# A nanobody meets a DUF6968 domain

The starting design is a nanobody that lays its CDR2 and CDR3 loops against a DUF6968 domain-containing protein from Oxalobacteraceae.

Target sequence: MKIENPTIIATEEIIWLREDGDEILIQANVGKPYEQVGAWACPAALIGVDGRYPDIVGGSSMQALHLAIRLIRQRLEHLIDAGEVLLYRNDRNCRWDLDSLNTSFGLG

Starting nanobody: QVQLQESGGGLVQAGGSLRLSCAASGNSISDMNTGWYRQAPGKEREFVAGIFDGVTNYADSVKGRFTISRDNAKNTVYLQMNSLKPEDTAVYYCAAFDIRRAQYYWGQGTQVTVSS

Co-folded model of the target and the binder:
Amino acid sequence: MKIENPTIIATEEIIWLREDGDEILIQANVGKPYEQVGAWACPAALIGVDGRYPDIVGGSSMQALHLAIRLIRQRLEHLIDAGEVLLYRNDRNCRWDLDSLNTSFGLG
Amino acid sequence: QVQLQESGGGLVQAGGSLRLSCAASGNSISDMNTGWYRQAPGKEREFVAGIFDGVTNYADSVKGRFTISRDNAKNTVYLQMNSLKPEDTAVYYCAAFDIRRAQYYWGQGTQVTVSS
């Protein structure tokens, strides 16, 4: 369910500000879709939070890629909904919110 | 925290139909990436069908014959299997990835046997 050494094709970097003041760098990674028997799969990860997910299955490379991005967006949305503070790496006064997720990962 | 229970397996003649159910207890299945897998004797477990974010997908071997669906009110995922063939004989497993908690769950499996 997880391809070895996936080629990462896109990354979003996010600062997770913990309640104790610690900052954790989150790397939201999407890997190159690859063909399985009768289907496609796409690597996805939130490094610094969950690590790698099981590779996301779709009916085409485009669909697998799309669903991998959707999973990452939904996981980040759940973190925000739970009260976690996610900041832009380049501007610690700017928080990720649902509008930021829509801009970077697509509509919810 | 999440438990998955499959049901609906059994013996059926080729060309027949079965409907598998996967009832989830605990957390809502609406936030989950869910699917069906199968394992025939002496073979590796393989993907059959999945549903995530309203999108369904199927292994080539079952396209047009199997339909995955979800009933959020019953917290249940279904696999409608039509035009069954002897090569569909396997133990069918329900699996779910709970996105909110980043946790993966498997059911215990249900046997499907298709006789010629």
């Amino acid at each position: 369910m997880k391809i070895e050494n996936p080629t990462i094709i896109a990354t979003e970097e996010i600062i997770w500000l913990r309640e104790d003041g610690d900052e954790i760098l989150i790397q939201a990674n999407v890997g190159k879709p690859y063909e399985q028997v009768g289907a496609w799969a796409c690597p996805a990860a939130l490094i610094g939070v969950d690590g790698r997910y099981p590779d996301i299955v779709g009916g085409s490379s485009m669909q697998a890629l799309h669903l991998a991005i959707r999973l990452i967006r939904q996981r980040l949305e759940h973190l925000i909904d739970a009260g976690e503070v996610l900041l832009y790496r380049n501007d610690r006064n700017c928080r990720w919110d649902l509008d930021s997720l829509n801009t970077s990962f697509g509509l919810g | 925290q999440v438990q998955l229970q499959e049901s609906g397996g059994g013996l059926v003649q080729a060309g027949g139909s079965l409907r598998l159910s996967c009832a989830a207890s605990g957390n809502s299945i609406s936030d989950m990436n869910t699917g069906w897998y199968r394992q025939a004797p002496g073979k590796e477990r393989e993907f059959v069908a999945g549903i995530f974010d309203g999108v369904t997908n199927y292994a080539d071997s079952v396209k047009g014959r199997f339909t995955i669906s979800r009933d959020n009110a019953k917290n249940t995922v279904y696999l409608q299997m039509n035009s069954l063939k002897p090569e569909d004989t396997a133990v069918y497993y329900c699996a779910a990835f709970d996105i909110r908690r980043a946790q993966y769950y498997w059911g215990q499996g249900t046997q499907v046997t298709v006789s010629s």

Residues are numbered sequentially along each chain, without an antibody scheme. All structures and binding outcomes here are computer predictions, not measurements.

The target presents a helical stretch from Q63 to H78. In the binder's CDR2, F52 and V55 lie against it, while D53 forms a salt bridge with target R70. In CDR3, F97 nestles among target Y53, P54 and L71, and I99 meets target L71, Q74, R75 and H78. Away from the helix, binder F47 and N57 touch target V57, and binder D60 makes a backbone hydrogen bond with target G38.

Each candidate carries swaps in the binder and is compared with the parent, the best design so far.

## CDR3 and CDR1

Is there any binding penalty from F97→W with I99→T?

Prediction: Yes, a heavy one. The model cannot place this candidate reliably. Tryptophan may crowd the site by target Y53 and P54, and threonine offers target L71 less hydrophobic surface, but the paired swaps cannot be judged separately.

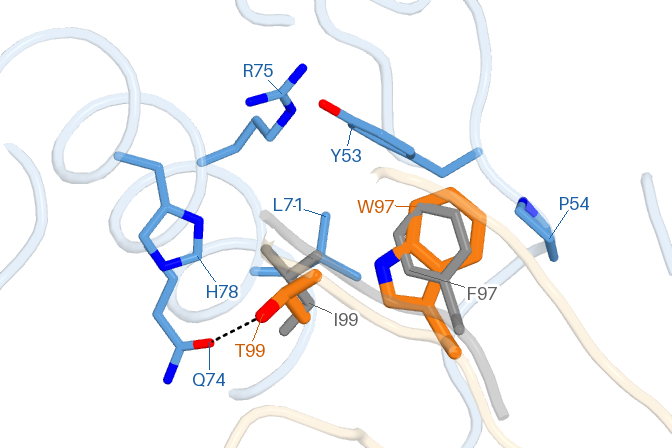
F97→W and I99→T near target Y53, P54, L71 and H78, with old side chains gray, new ones orange and target residues blue. In every panel, a dashed line is a polar contact in that particular model; the text goes by what most predictions agree on, which may be fewer bonds.

In which direction does I99→D push binding?

Prediction: Steeply downward, leaving no dependable binding geometry. Isoleucine covers target L71 and the neighboring helix side chains. Aspartate is short, charged and costly to strip of water, which probably outweighs any attraction to target R75.

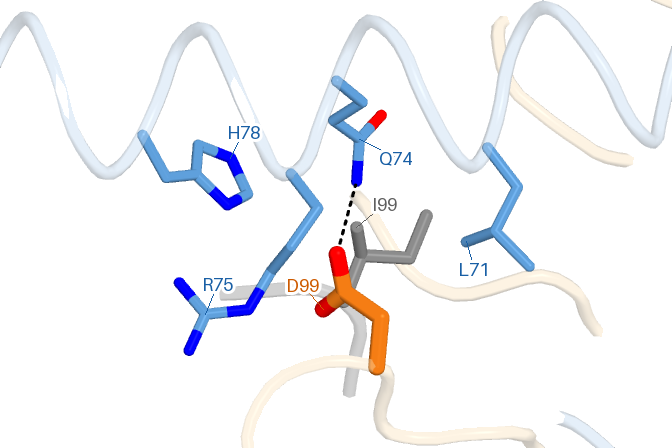
I99→D beside target L71, Q74, R75 and H78.

Is this binder improved by D31→N?

Prediction: It appears not; binding worsens greatly. Neither residue at this CDR1 position holds a steady target contact. Yet binder I99 loses target H78, and binder R100 loses its backbone hydrogen bond to target R75, suggesting an indirect effect on CDR3.

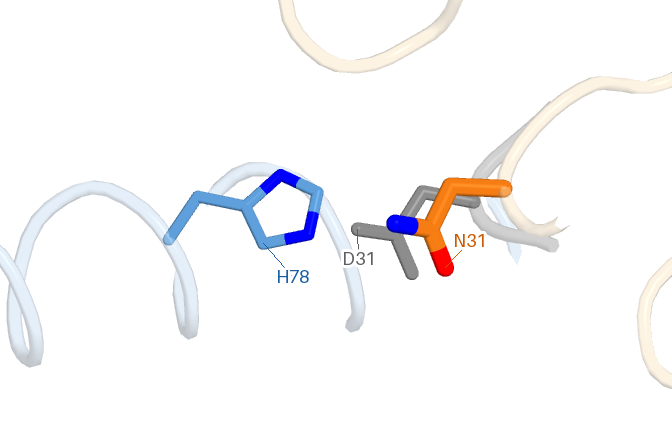
D31→N, shown with target H78.

## The loops along the helix

Does N33→T with V55→I carry a binding penalty?

Prediction: None; it's a bonus, and this candidate becomes the parent. Position 33 only grazes the target before and after. The longer I55 keeps valine's contact with target L67 and also reaches R70, while binder T56 gains a backbone hydrogen bond to target Q63. Some contacts go, including binder D53's hydrogen bond to target Q74. Better coverage of the helix may explain the gain, though this pair alone cannot assign credit.

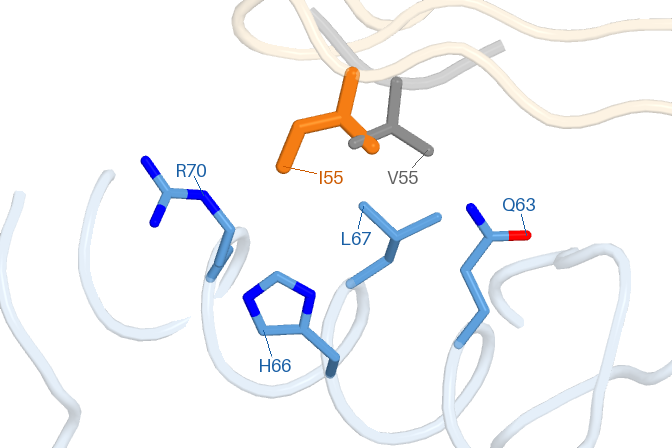
V55→I beside target Q63, H66, L67 and R70.

Which way does I99→R move binding?

Prediction: Far downward, with no trustworthy placement. Arginine would put a positive charge near target R75, where isoleucine lies against L71, R75 and H78. Since both charges fare badly, the site seems to favor a hydrophobic side chain.

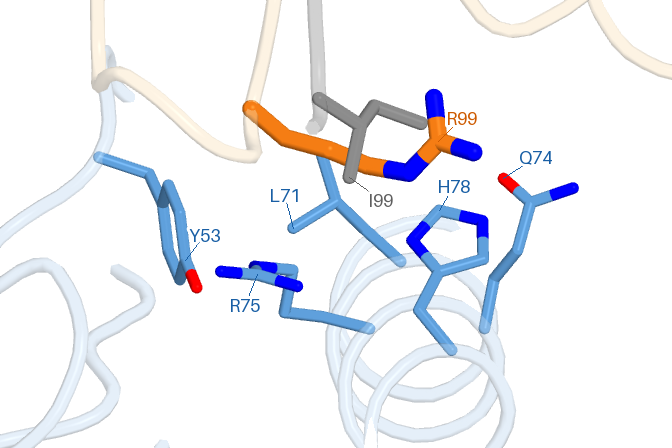
I99→R laid onto the parent's pose, near target L71, Q74, R75 and H78.

Does F52→Y improve the binder?

Prediction: It appears not; binding falls sharply, and the docking becomes uncertain. Phenylalanine rests against target R70, L71 and Q74. Tyrosine adds only a hydroxyl, which may land where it has no hydrogen-bonding partner.

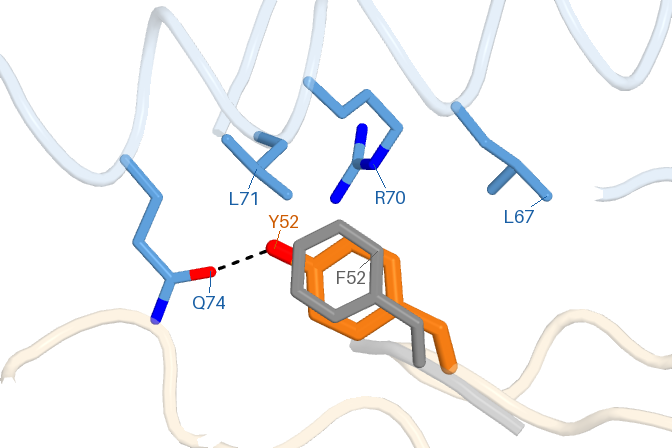
F52→Y beside target L67, R70, L71 and Q74.

Any binding penalty from R100→E?

Prediction: Yes, a penalty. Both side chains touch target H78, so the contacts do not explain it. A negative charge may be unwelcome at this spot in CDR3.

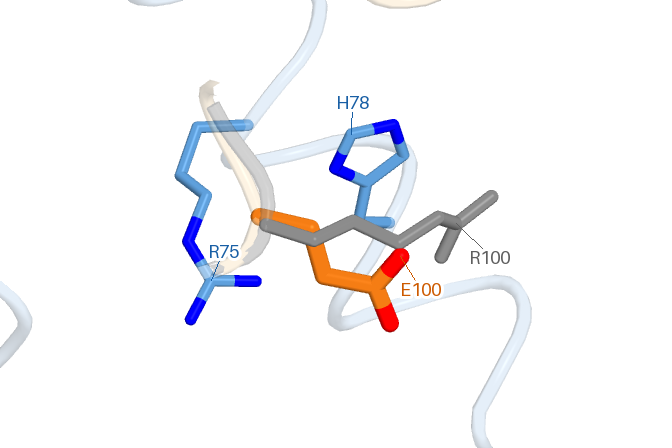
R100→E beside target R75 and H78.

In which direction do I99→T and R100→Y together push binding?

Prediction: Strongly downward, and the model settles on no convincing complex. The parent uses both positions to hold target H78. Threonine's smaller, more polar side chain fits the pattern of losses at 99, but tyrosine could also contribute.

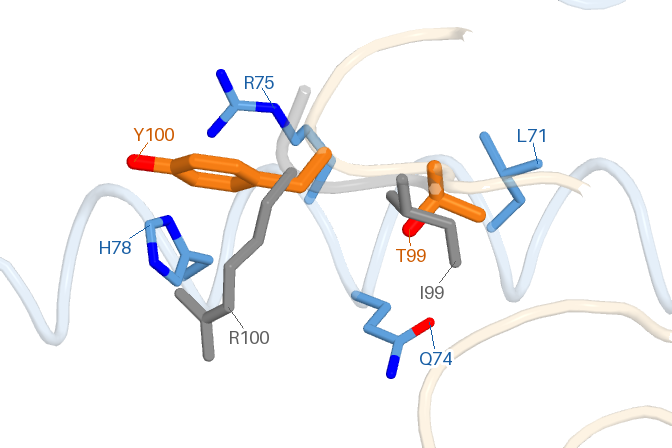
I99→T and R100→Y beside target L71, Q74, R75 and H78.

## CDR2 and its surroundings

Is this binder improved by N57→S?

Prediction: It appears so, by a wide margin, and serine is carried into the new parent. In the outgoing parent, asparagine leans on target G58 and Q63. Serine keeps the G58 contact and forms a hydrogen bond to Q63. Its short side chain probably suits the close approach to glycine while positioning a polar group well.

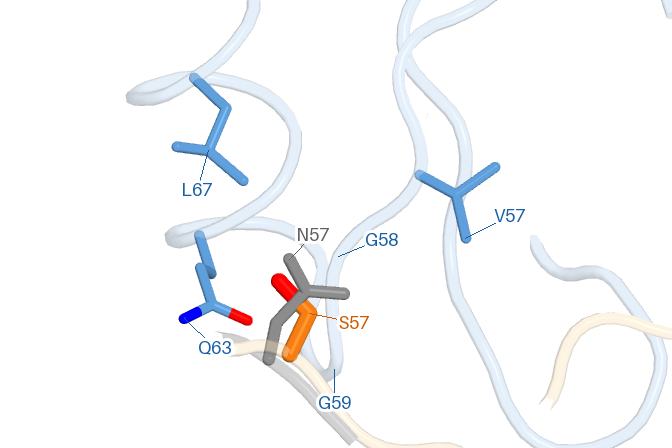
N57→S among target V57, G58, G59, Q63 and L67.

Is there a binding penalty for reverting with T33→N?

Prediction: None, and no bonus either, so the parent keeps T33. Threonine brushes target L71, whereas asparagine brushes target I56. This indifference suggests that V55→I supplied the earlier paired gain.

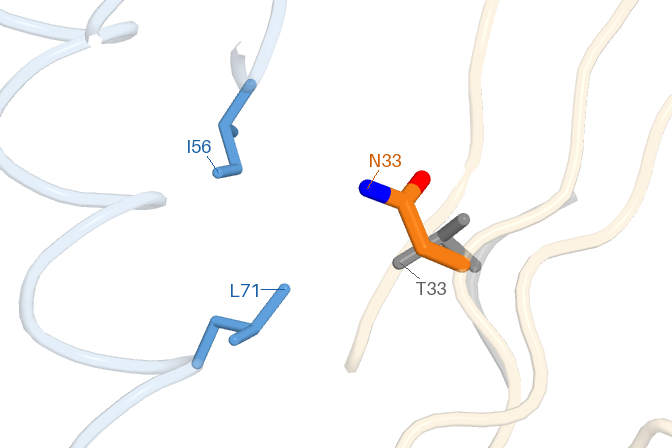
T33→N near target I56 and L71.

Where do T33→V and F52→W take binding?

Prediction: Nowhere; it stays about level, and the parent stands. V33 has no steady target contact. W52 keeps target R70 and L71 and trades Q74 for L67, while binder I99 picks up Q74. At least alongside V33, a larger ring fits at 52, so tyrosine's difficulty is probably more than bulk.

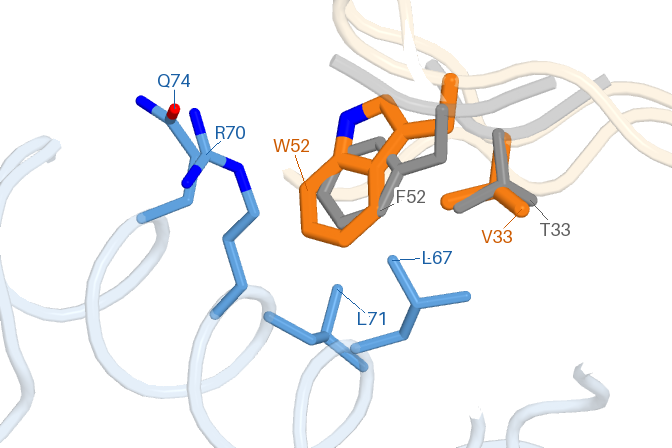
F52→W and T33→V, shown with target L67, R70, L71 and Q74.

Do A59→W and Y104→W improve the binder?

Prediction: It appears not; binding is much weaker. Alanine only skims target G38, whereas W59 presses on target V37. W104 meets target P54 as tyrosine does. Binder S57 loses its hydrogen bond to target Q63, perhaps because added bulk shifts CDR2, but neither swap is isolated.

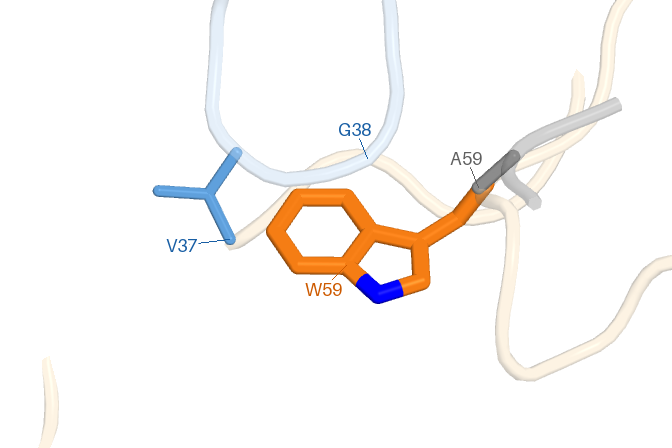
A59→W beside target V37 and G38.

## Across the three loops

Any binding penalty from D31→L?

Prediction: Yes, a large one. Aspartate has only a glancing contact with target Q74, and leucine has no steady contact. Binder I55 gains a contact with target R70, but the hydrogen bond from binder S57 to target Q63 disappears. Since asparagine also fares poorly, aspartate's charge may help organize the loops or attract the arginine-bearing helix from a distance.

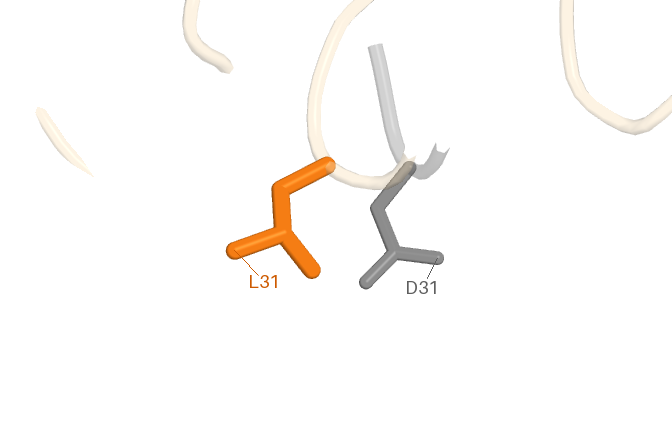
D31→L, with no target residue close enough to be drawn.

In which direction does Y104→L push binding?

Prediction: Upward, making this candidate the parent. Tyrosine lies against target P54, while leucine has no lasting target contact. In exchange, binder D53 and I55 both settle against target R70. Removing the ring from CDR3 may let CDR2 seat better on the helix.

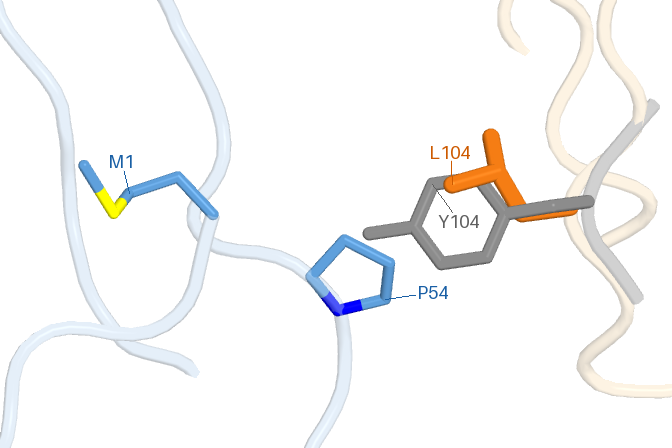
Y104→L near target M1 and P54.

Is this binder improved by R100→A?

Prediction: It appears not; little changes, and the parent keeps R100. Arginine rests on target H78, while alanine scarcely reaches R75 and H78. The long, positive side chain looks dispensable, so glutamate's penalty more likely comes from introducing an acid than from losing arginine.

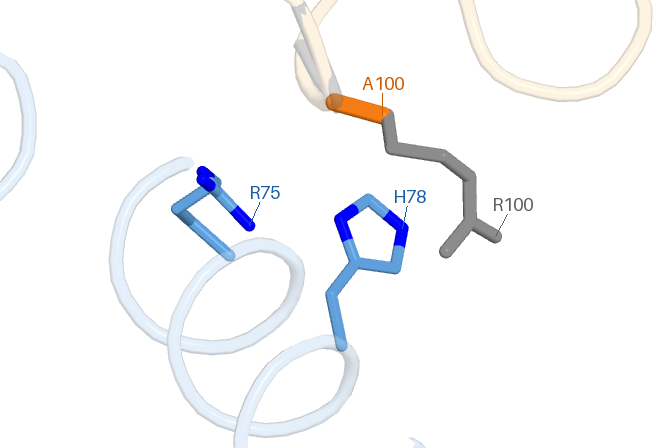
R100→A beside target R75 and H78.

Does I55→P bring a binding penalty?

Prediction: Yes, a severe one, with no reliable docking. Isoleucine spans target L67 and R70. Proline has less reach, lacks a backbone NH and restricts backbone angles, so it may distort CDR2 as well as uncover the helix.

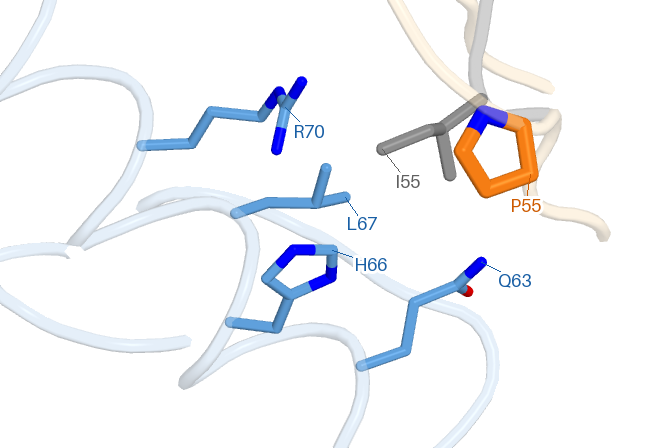
I55→P laid onto the parent's pose, near target Q63, H66, L67 and R70.

## The resulting interface

The best design overall carries N33→T, V55→I, N57→S and Y104→L. It is predicted to bind far better than the start, with a confidently modelled interface.

Final nanobody: QVQLQESGGGLVQAGGSLRLSCAASGNSISDMTTGWYRQAPGKEREFVAGIFDGITSYADSVKGRFTISRDNAKNTVYLQMNSLKPEDTAVYYCAAFDIRRAQLYWGQGTQVTVSS

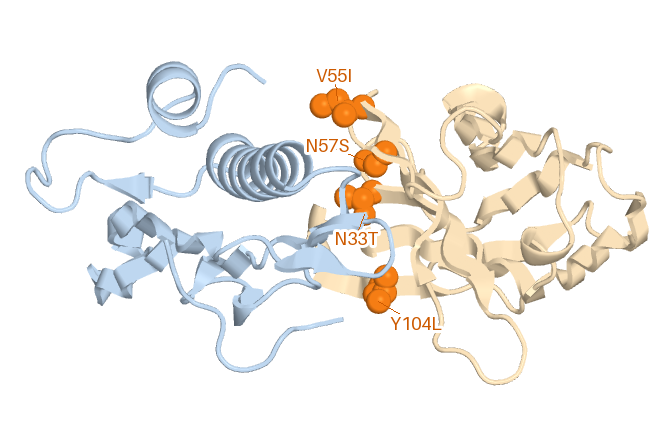
The final complex, with the target pale blue, the binder pale orange and side chains that differ from the start as orange spheres.

## What this target wants

The predictions favor hydrophobic cover over the target's L67 and L71: isoleucine at binder positions 55 and 99, and phenylalanine, or possibly tryptophan, at 52. They also favor a small serine at 57, hydrogen bonding to target Q63.

Binder F97 by target Y53 and P54, D53's salt bridge to target R70, and the framework contacts of F47 and D60 persist in the model, though none is tested alone.

Away from the main contacts, the predictions favor keeping aspartate at binder position 31 and using leucine rather than tyrosine at 104. Position 33 accepts asparagine or threonine, and 100 accepts arginine or alanine.

They argue against either charge at 99, tyrosine at 52, proline at 55 and glutamate at 100. Threonine at 99 and tryptophan at 59, 97 or 104 are suspect too, but appear only in paired swaps.